# Nanobody substitutions at the surface of a PilZ protein

The target was the type IV pilus assembly protein PilZ from Gammaproteobacteria, possibly a single domain of it. The site was a largely hydrophobic patch of strands and adjoining loops. All structures and binding outcomes described here were computed, and none was measured.

Target sequence: MSTSNDKRIHPRLIHRAPVLVVIPDSGKTERLQMQDFSSGGVFINCLNDTLPQIGDEIQIQTLEIEDAPVLDVKVVRVIPQKGFAVEFM

Starting nanobody: QVQLQESGGGLVQAGGSLRLSCTASGRTSDTKTMGWFRQAPGKDREFVAAIILILLVSDNAGSVKGRFTISRDNAKNTVYLQMNSLKPEDTAVYYCAASRSFSMYDRSAYVYWGQGTQVTVSS

Co-folded model of the target and the binder:
Amino acid sequence: MSTSNDKRIHPRLIHRAPVLVVIPDSGKTERLQMQDFSSGGVFINCLNDTLPQIGDEIQIQTLEIEDAPVLDVKVVRVIPQKGFAVEFM
Amino acid sequence: QVQLQESGGGLVQAGGSLRLSCTASGRTSDTKTMGWFRQAPGKDREFVAAIILILLVSDNAGSVKGRFTISRDNAKNTVYLQMNSLKPEDTAVYYCAASRSFSMYDRSAYVYWGQGTQVTVSS
Repeated sequence: MSTSNDKRIHPRLIHRAPVLVVIPDSGKTERLQMQDFSSGGVFINCLNDTLPQIGDEIQIQTLEIEDAPVLDVKVVRVIPQKGFAVEFM
Repeated sequence: QVQLQESGGGLVQAGGSLRLSCTASGRTSDTKTMGWFRQAPGKDREFVAAIILILLVSDNAGSVKGRFTISRDNAKNTVYLQMNSLKPEDTAVYYCAASRSFSMYDRSAYVYWGQGTQVTVSS
């Protein structure tokens, strides 16, 4: 029921868009989907059996924009069978 | 290091439309977010809209929801504010601003500011 008066809650914006995720130790690139955005980062849908671990530094690149910059991000939450959240660095 | 130049302000009748533009120049690679704020006489600058430059994510203040749309030109560091169904209450100096962070709403996170462009909506 909490609404606009809770100033400690940052809004999460739905953002469903394709993203490339690069795993540095293997060089593997995965095409996944972002699910939402907040000022600290994004949640990325991933149903793979093996997910990144909390603390991993990985690279992402949105496919929404031609020649988008590659961003360094840190995995901060992992939800099996759903995906993982990354924080912008 | 980043210079912002607004254009497109002016005088318009209530119910009308204007499109503001803001072009960033200089060391724009550091810029993550661009936004629009406005300041009416005697009031503080207030958030209007913002867009993340690398993820096509945007949001608007509640007071302009459904009337204003922020967008960007992917080929340039230019953002636009399309303002429709303008009301006299929208009269203000509109400022373009830019941040090195992904924060949209926090005015203090915006470190680069334009000179402002006057929008006047007559009744």

Numbering runs sequentially along each chain, and every substitution was in the nanobody. Initially, CDR2 covered target residues including Met34, Phe37 and Leu71, while CDR3 reached the target's Pro11, Leu13, Ser39 and Phe88. Each mutant was made from, and compared with, the best design so far, called the working design.

## Contacts near target Pro11, Ile65 and Pro69

The first mutant combined leucine 53 to phenylalanine with tyrosine 105 to threonine, and it ranked worse. Leu53 had only grazed target Ile65, whereas Tyr105 had rested on target Pro11. The mutant could not be placed reliably, perhaps because threonine was too short to replace the ring.

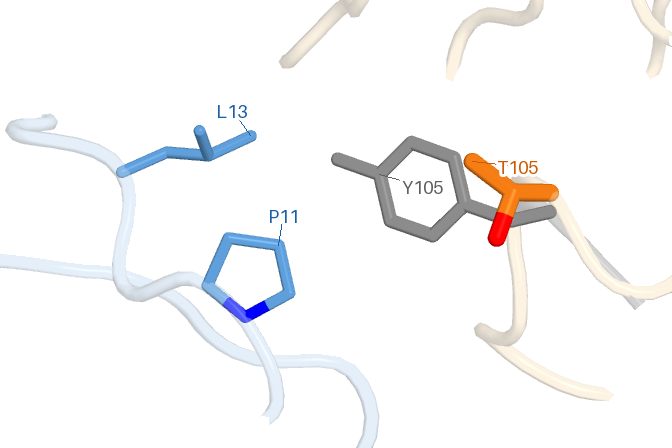
Tyrosine 105 to threonine near target Pro11 and Leu13, overlaid on the earlier pose, with the old side chain gray, the new one orange and target residues blue. Here and below, any dashes link polar atoms that lie close in one sampled model; the text counts only contacts that most of the models share.

Isoleucine 54 to proline with tyrosine 105 to tryptophan came out far ahead in the prediction. Pro54 kept the contacts with target Pro69 and Leu71, and the broader Trp105 ring covered target Leu13 as well as Pro11. Nanobody Leu55 and Phe102 also gained target Leu71, and Met104 gained target Phe37. A stiffer CDR2 and a larger aromatic surface may both have helped. This mutant became the working design.

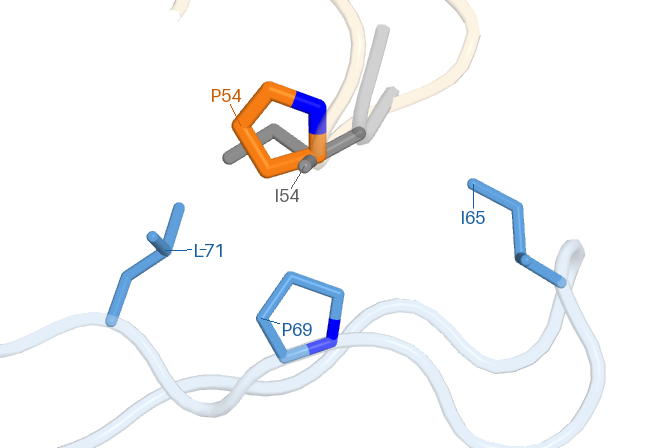
Isoleucine 54 to proline beside target Ile65, Pro69 and Leu71.

## The hydrophobic patch around target Phe37

Leucine 55 to tryptophan with serine 108 to glutamate ranked far worse. Leu55 had lain against the target's Met34, Phe37, Leu71 and Phe88 and made a backbone hydrogen bond with its His15; Ser108 had no lasting contact. No dependable pose emerged, so the cause remained open.

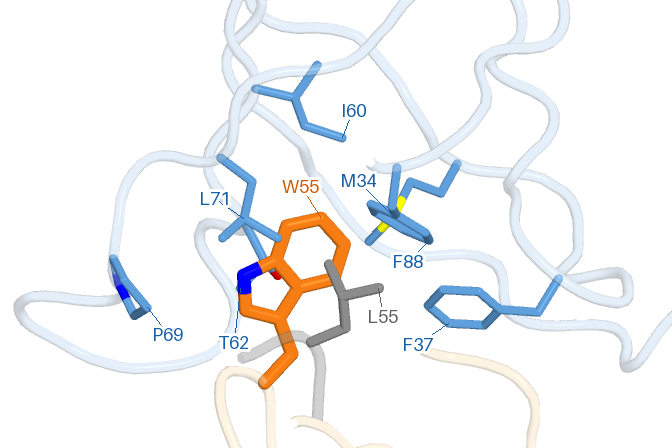
Leucine 55 to tryptophan among target Met34, Phe37, Leu71 and Phe88.

When leucine 55 to tryptophan was paired with aspartate 59 to serine, the predicted effect was strongly negative. Asp59 had rested against target Leu13, and the mutant's placement was uncertain. The bulky ring may have fitted poorly in this version of CDR2, although neither mutant tested it alone.

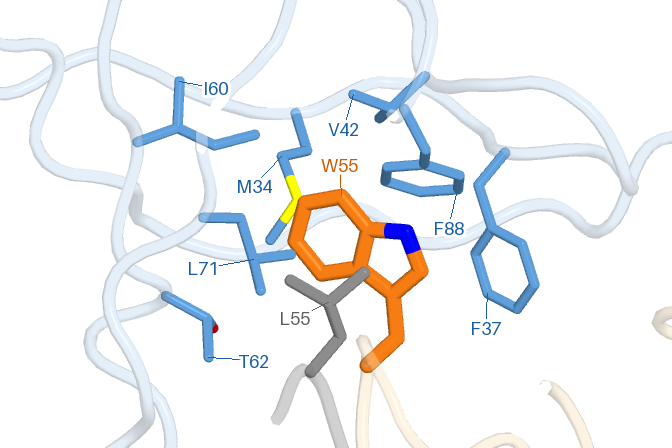
Leucine 55 to tryptophan with target Met34, Phe37, Ile60 and Thr62.

Leucine 56 to methionine with aspartate 59 to serine was much less likely to bind, by the model. Leu56 had touched target Glu64 and Ile65. A more flexible side chain there, or a shorter, uncharged one beside target Leu13, could explain why no clear binding arrangement was found.

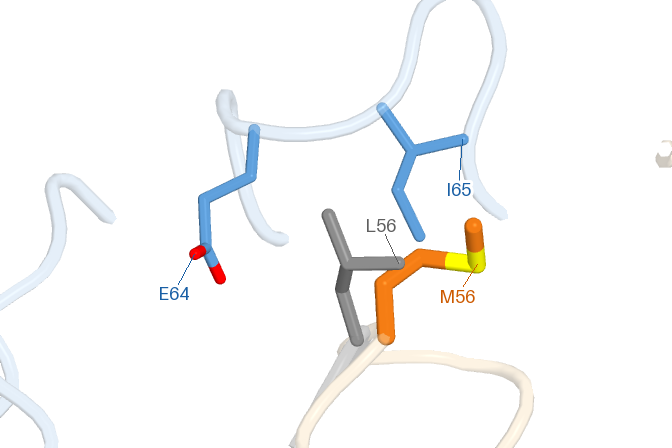
Leucine 56 to methionine near target Glu64 and Ile65, overlaid on the earlier pose.

Aspartate 30 to lysine with phenylalanine 102 to alanine fell far behind in the prediction. Asp30, in CDR1, had no stable partner, but Phe102 had spanned the target's Phe37, Ser39, Leu71 and Phe88. Losing that ring was the likelier reason for the unresolved pose, since a methyl group covers little surface.

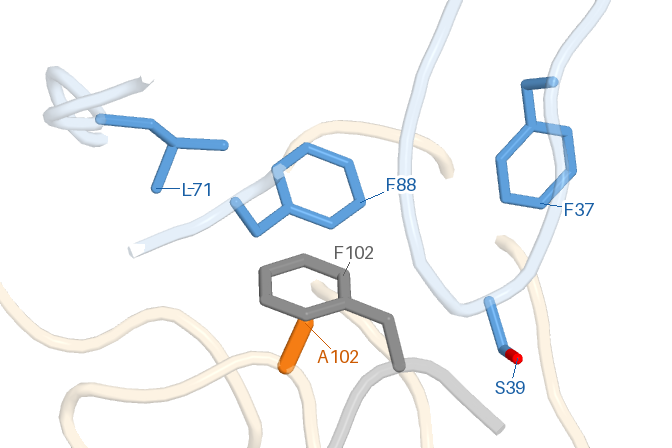
Phenylalanine 102 to alanine beside target Phe37, Ser39, Leu71 and Phe88.

Leucine 55 to asparagine with serine 103 to threonine had a large negative predicted effect. Ser103 had only brushed target Ser39, while Leu55 had sat in the hydrophobic patch. Burying a polar amide there would probably be costly, and the model settled on no trustworthy complex.

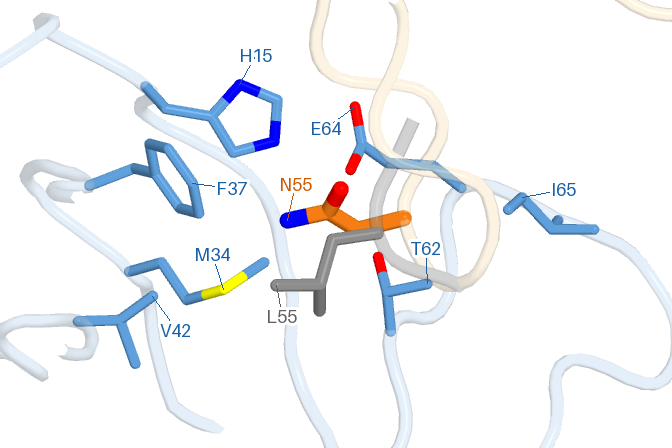
Leucine 55 to asparagine near target His15, Met34 and Phe37, overlaid on the earlier pose.

The mutant carrying proline 54 to leucine and leucine 56 to phenylalanine ranked far worse. It altered the contacts with target Pro69 and Leu71 and with target Glu64 and Ile65 at once, and its position was poorly defined. Releasing proline's backbone constraint may have loosened CDR2.

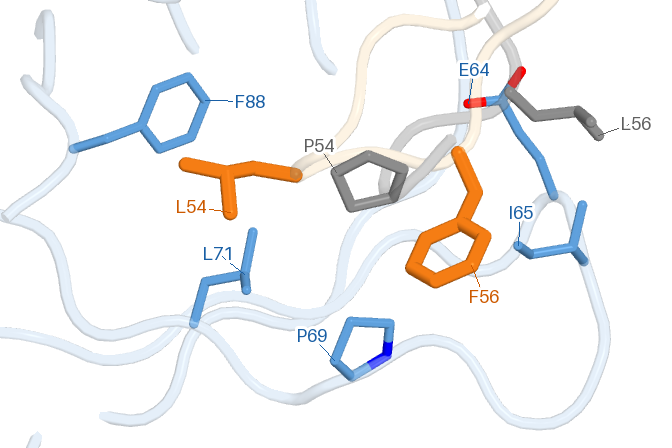
Proline 54 to leucine and leucine 56 to phenylalanine near target Glu64, Ile65, Pro69 and Leu71.

Isoleucine 52 to phenylalanine, leucine 55 to tryptophan and aspartate 106 to glutamate together came out ahead in the prediction. The pose shifted, and Phe52 reached beyond target Phe37 to Leu71 and Phe88. Trp55 lay against the target's Met34, Phe37, Ile60, Gln61, Thr62 and Leu71 and hydrogen-bonded to the backbone of its Pro69. Glu106, longer than the unengaged aspartate, hydrogen-bonded to target Ser39, and Trp105 gained target Ser38.

In exchange, Leu56 left target Glu64, and Phe102 left target Ser39 and Leu71. Tryptophan 55 had appeared in two unsuccessful mutants, so its fit plausibly depended on its companions and the shifted pose. All three substitutions entered the working design.

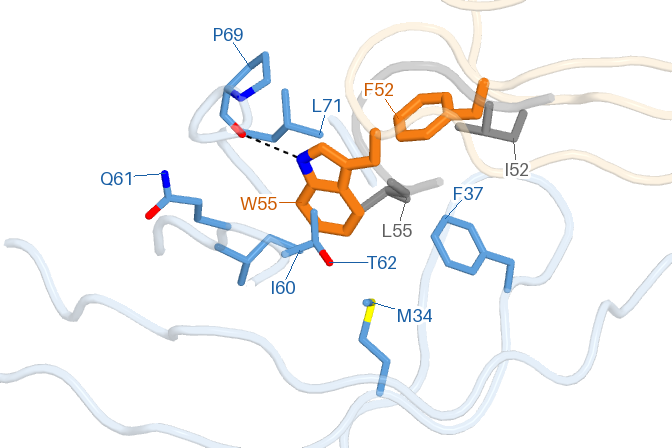
Leucine 55 to tryptophan and isoleucine 52 to phenylalanine among target Met34, Phe37, Thr62, Pro69 and Leu71.

## Contacts from target Pro11 and Leu13 to Phe88

Tryptophan 55 to leucine, phenylalanine 102 to leucine and tryptophan 105 to tyrosine made predicted binding much less likely. These shrank the side chains facing the target's central patch, its Phe88, and its Pro11 to Leu13 and Ser38 to Ser39 segments, respectively. No reliable pose remained, possibly because so much aromatic surface was removed together.

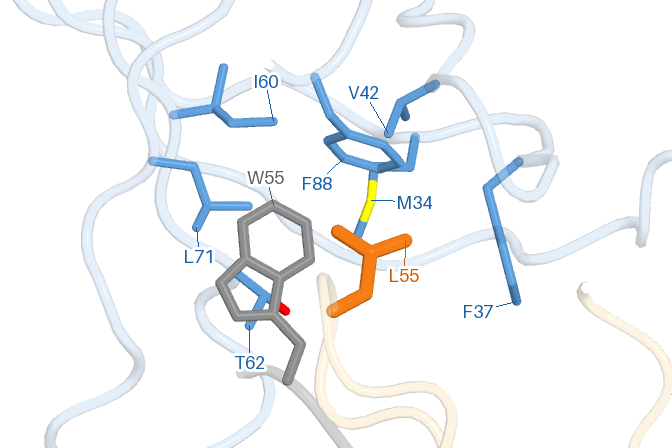
Tryptophan 55 to leucine among target Met34, Phe37, Ile60 and Leu71.

Phenylalanine 102 to tryptophan with tryptophan 105 to tyrosine ranked far worse. Trp102 kept target Phe88 and added Gly40. Tyr105, however, held only target Pro11, giving up Arg12, Leu13, Ser38 and Ser39. This suggested that tryptophan's fused rings were needed to bridge the two target segments.

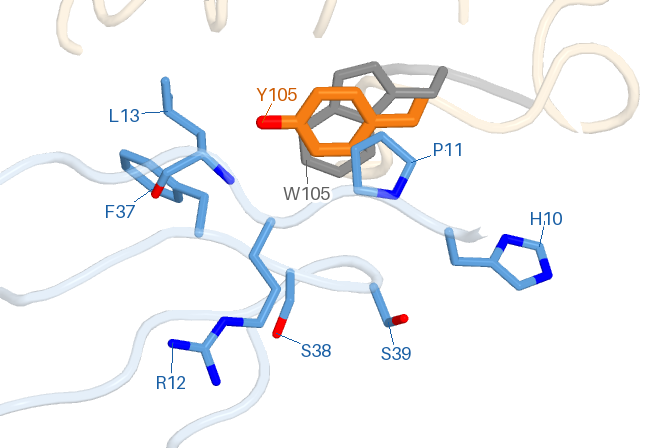
Tryptophan 105 to tyrosine beside target Pro11, Arg12, Leu13, Ser38 and Ser39.

The predicted effect of proline 54 to lysine, tryptophan 55 to leucine and tryptophan 105 to tyrosine was strongly negative. Besides removing both tryptophans, this put a charged, flexible side chain where proline had met target Pro69 and Leu71. Any of these could account for the uncertain placement.

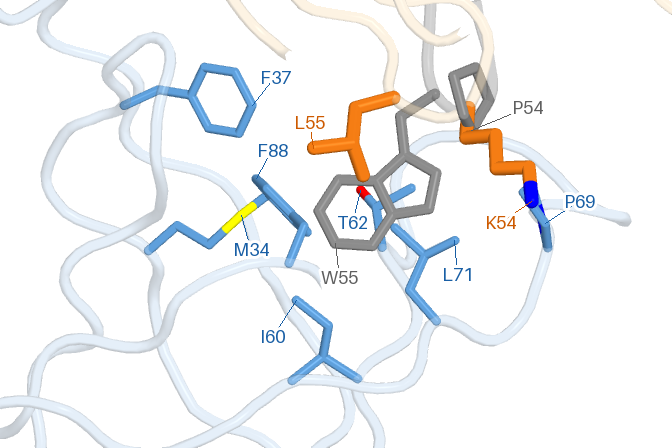
Tryptophan 55 to leucine and proline 54 to lysine near target Met34, Phe37, Pro69 and Leu71.

Proline 54 to phenylalanine with tryptophan 105 to phenylalanine came out far behind in the prediction, with no well-defined complex. Both positions stayed hydrophobic, which suggested that shape also mattered: a compact ring by target Pro69 and a broad one by target Leu13.

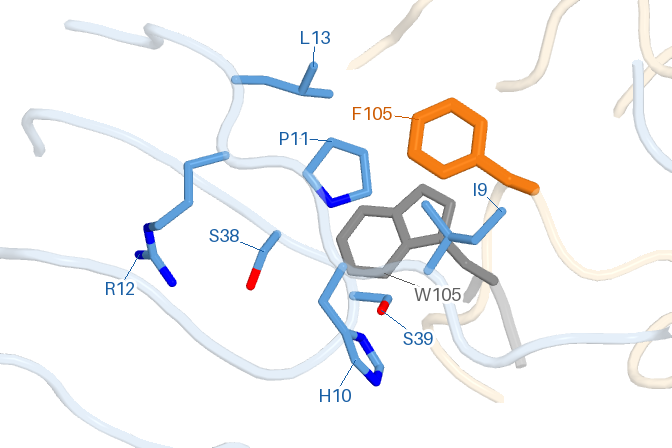
Tryptophan 105 to phenylalanine beside target Pro11, Leu13, Ser38 and Ser39.

With aspartate 59 to asparagine and phenylalanine 102 to isoleucine, the nanobody was far less likely to bind, by the model. Its pose was unresolved. Branched isoleucine may have matched target Phe88 less well than a flat ring, although the charge beside target Leu13 was lost too.

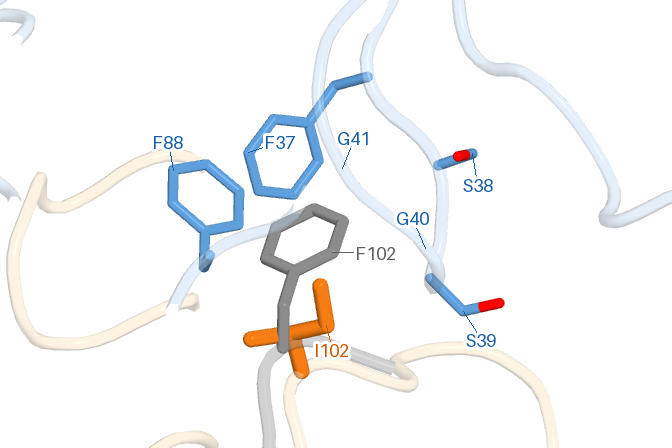
Phenylalanine 102 to isoleucine near target Phe37, Gly40 and Phe88.

Leucine 56 to phenylalanine with aspartate 59 to asparagine also ranked far worse and could not be positioned with confidence. Leu56 no longer had a regular target partner, and asparagine resembles aspartate in size. The charge at position 59 may have mattered, but its contact with target Leu13 did not explain why.

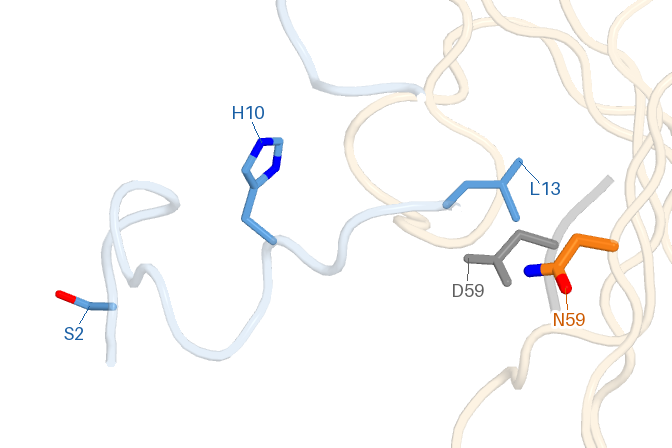
Aspartate 59 to asparagine with target Ser2, His10 and Leu13.

Methionine 104 to phenylalanine with serine 108 to glutamate had a positive predicted effect. Met104 had only skimmed target Leu13, whereas Phe104 lay against it. Trp55 gained target Phe88, and Phe52 lost target Phe37. Glu108 made no persistent contact, so the new ring was the more plausible contributor, though it was not tested alone. Both substitutions joined the working design.

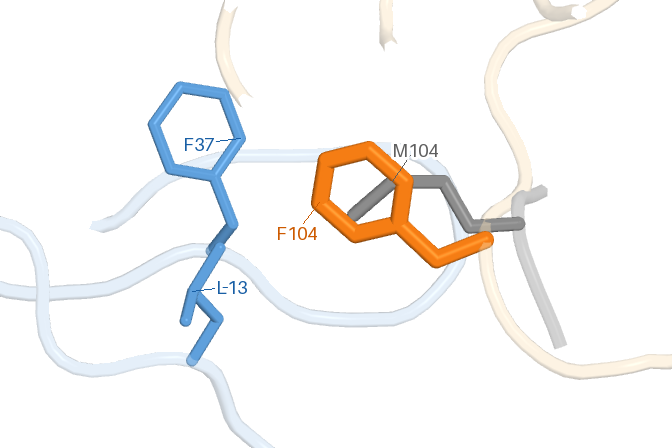
Methionine 104 to phenylalanine beside target Leu13 and Phe37.

## CDR2 between target Leu71 and Leu13

Phenylalanine 52 to tryptophan, tryptophan 55 to leucine and serine 58 to leucine ranked far worse. Phe52 had rested on target Leu71 and Phe88, and Ser58 had just reached target Leu13. No credible pose was obtained; a larger ring at 52 apparently could not replace the broad coverage of Trp55.

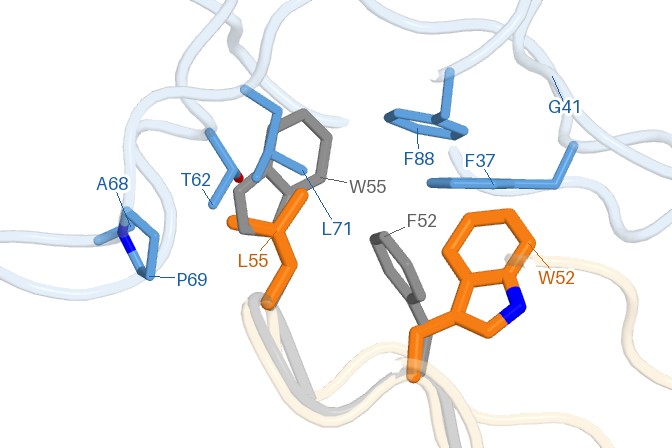
Tryptophan 55 to leucine and phenylalanine 52 to tryptophan near target Phe37, Leu71 and Phe88, overlaid on the earlier pose.

Serine 58 to glutamate with aspartate 59 to isoleucine finished far behind in the prediction. Glu58 had no stable contact, while Ile59 still met target Leu13. Phe102 traded side-on contact with target Phe37 and Gly40 for a backbone hydrogen bond to Gly40, Ser103 hydrogen-bonded to target Ser39, and Phe104 gained target Phe37. Pro54 lost target Pro69. These mixed changes did not clearly explain so large a decline.

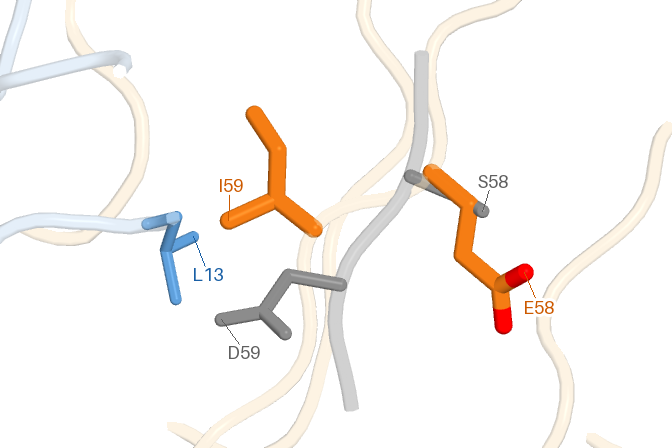
Aspartate 59 to isoleucine and serine 58 to glutamate beside target Leu13.

Phenylalanine 52 to tryptophan, serine 58 to aspartate and glutamate 106 to glutamine gave a mutant much less likely to bind, by the model. Its placement was doubtful. Tryptophan may have crowded target Leu71 and Phe88, and neutral glutamine may have bonded more weakly to target Ser39.

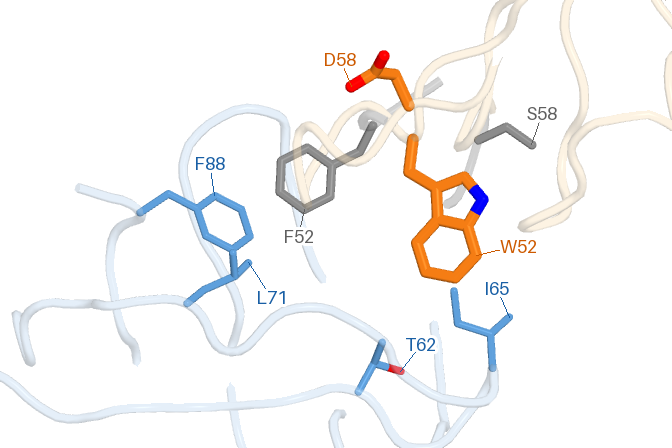
Phenylalanine 52 to tryptophan and serine 58 to aspartate with target Thr62, Ile65, Leu71 and Phe88.

## The interface as a whole

The best design carried Phe52, Pro54, Trp55, Phe104, Trp105, Glu106 and Glu108. It ranked far better than the starting nanobody, and its interface was predicted with confidence.

Final nanobody: QVQLQESGGGLVQAGGSLRLSCTASGRTSDTKTMGWFRQAPGKDREFVAAIFLPWLVSDNAGSVKGRFTISRDNAKNTVYLQMNSLKPEDTAVYYCAASRSFSFWEREAYVYWGQGTQVTVSS

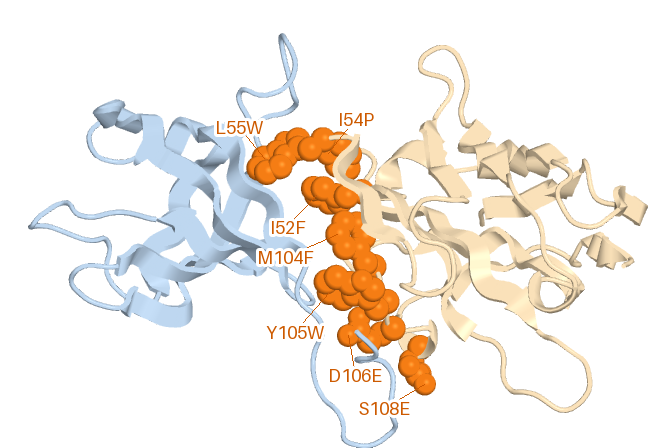
The final complex, with the target pale blue, the nanobody pale orange and side chains that differ from the start as orange spheres.

The predictions favored broad aromatic coverage of this target. In CDR2, they favored tryptophan at 55 across the target's Met34, Phe37 and Ile60 to Thr62, but only in designs that also had Phe52 and Glu106. Phenylalanine at 52 suited target Leu71 and Phe88, and compact proline at 54 suited target Pro69. Val57, never varied, covered target His15 and Phe37.

In CDR3, the predictions favored phenylalanine at 102 against target Phe37 and Phe88, phenylalanine at 104 against target Leu13, and tryptophan at 105 bridging target Pro11 to Leu13 and Ser38. Glutamate at 106 supplied a hydrogen bond to target Ser39.

Because substitutions always came in groups, the warnings apply to combinations. The predictions disfavored mutants that shrank Trp55 or Trp105, put a polar side chain at 55, enlarged Phe52, or replaced Pro54, Asp59 or Phe102.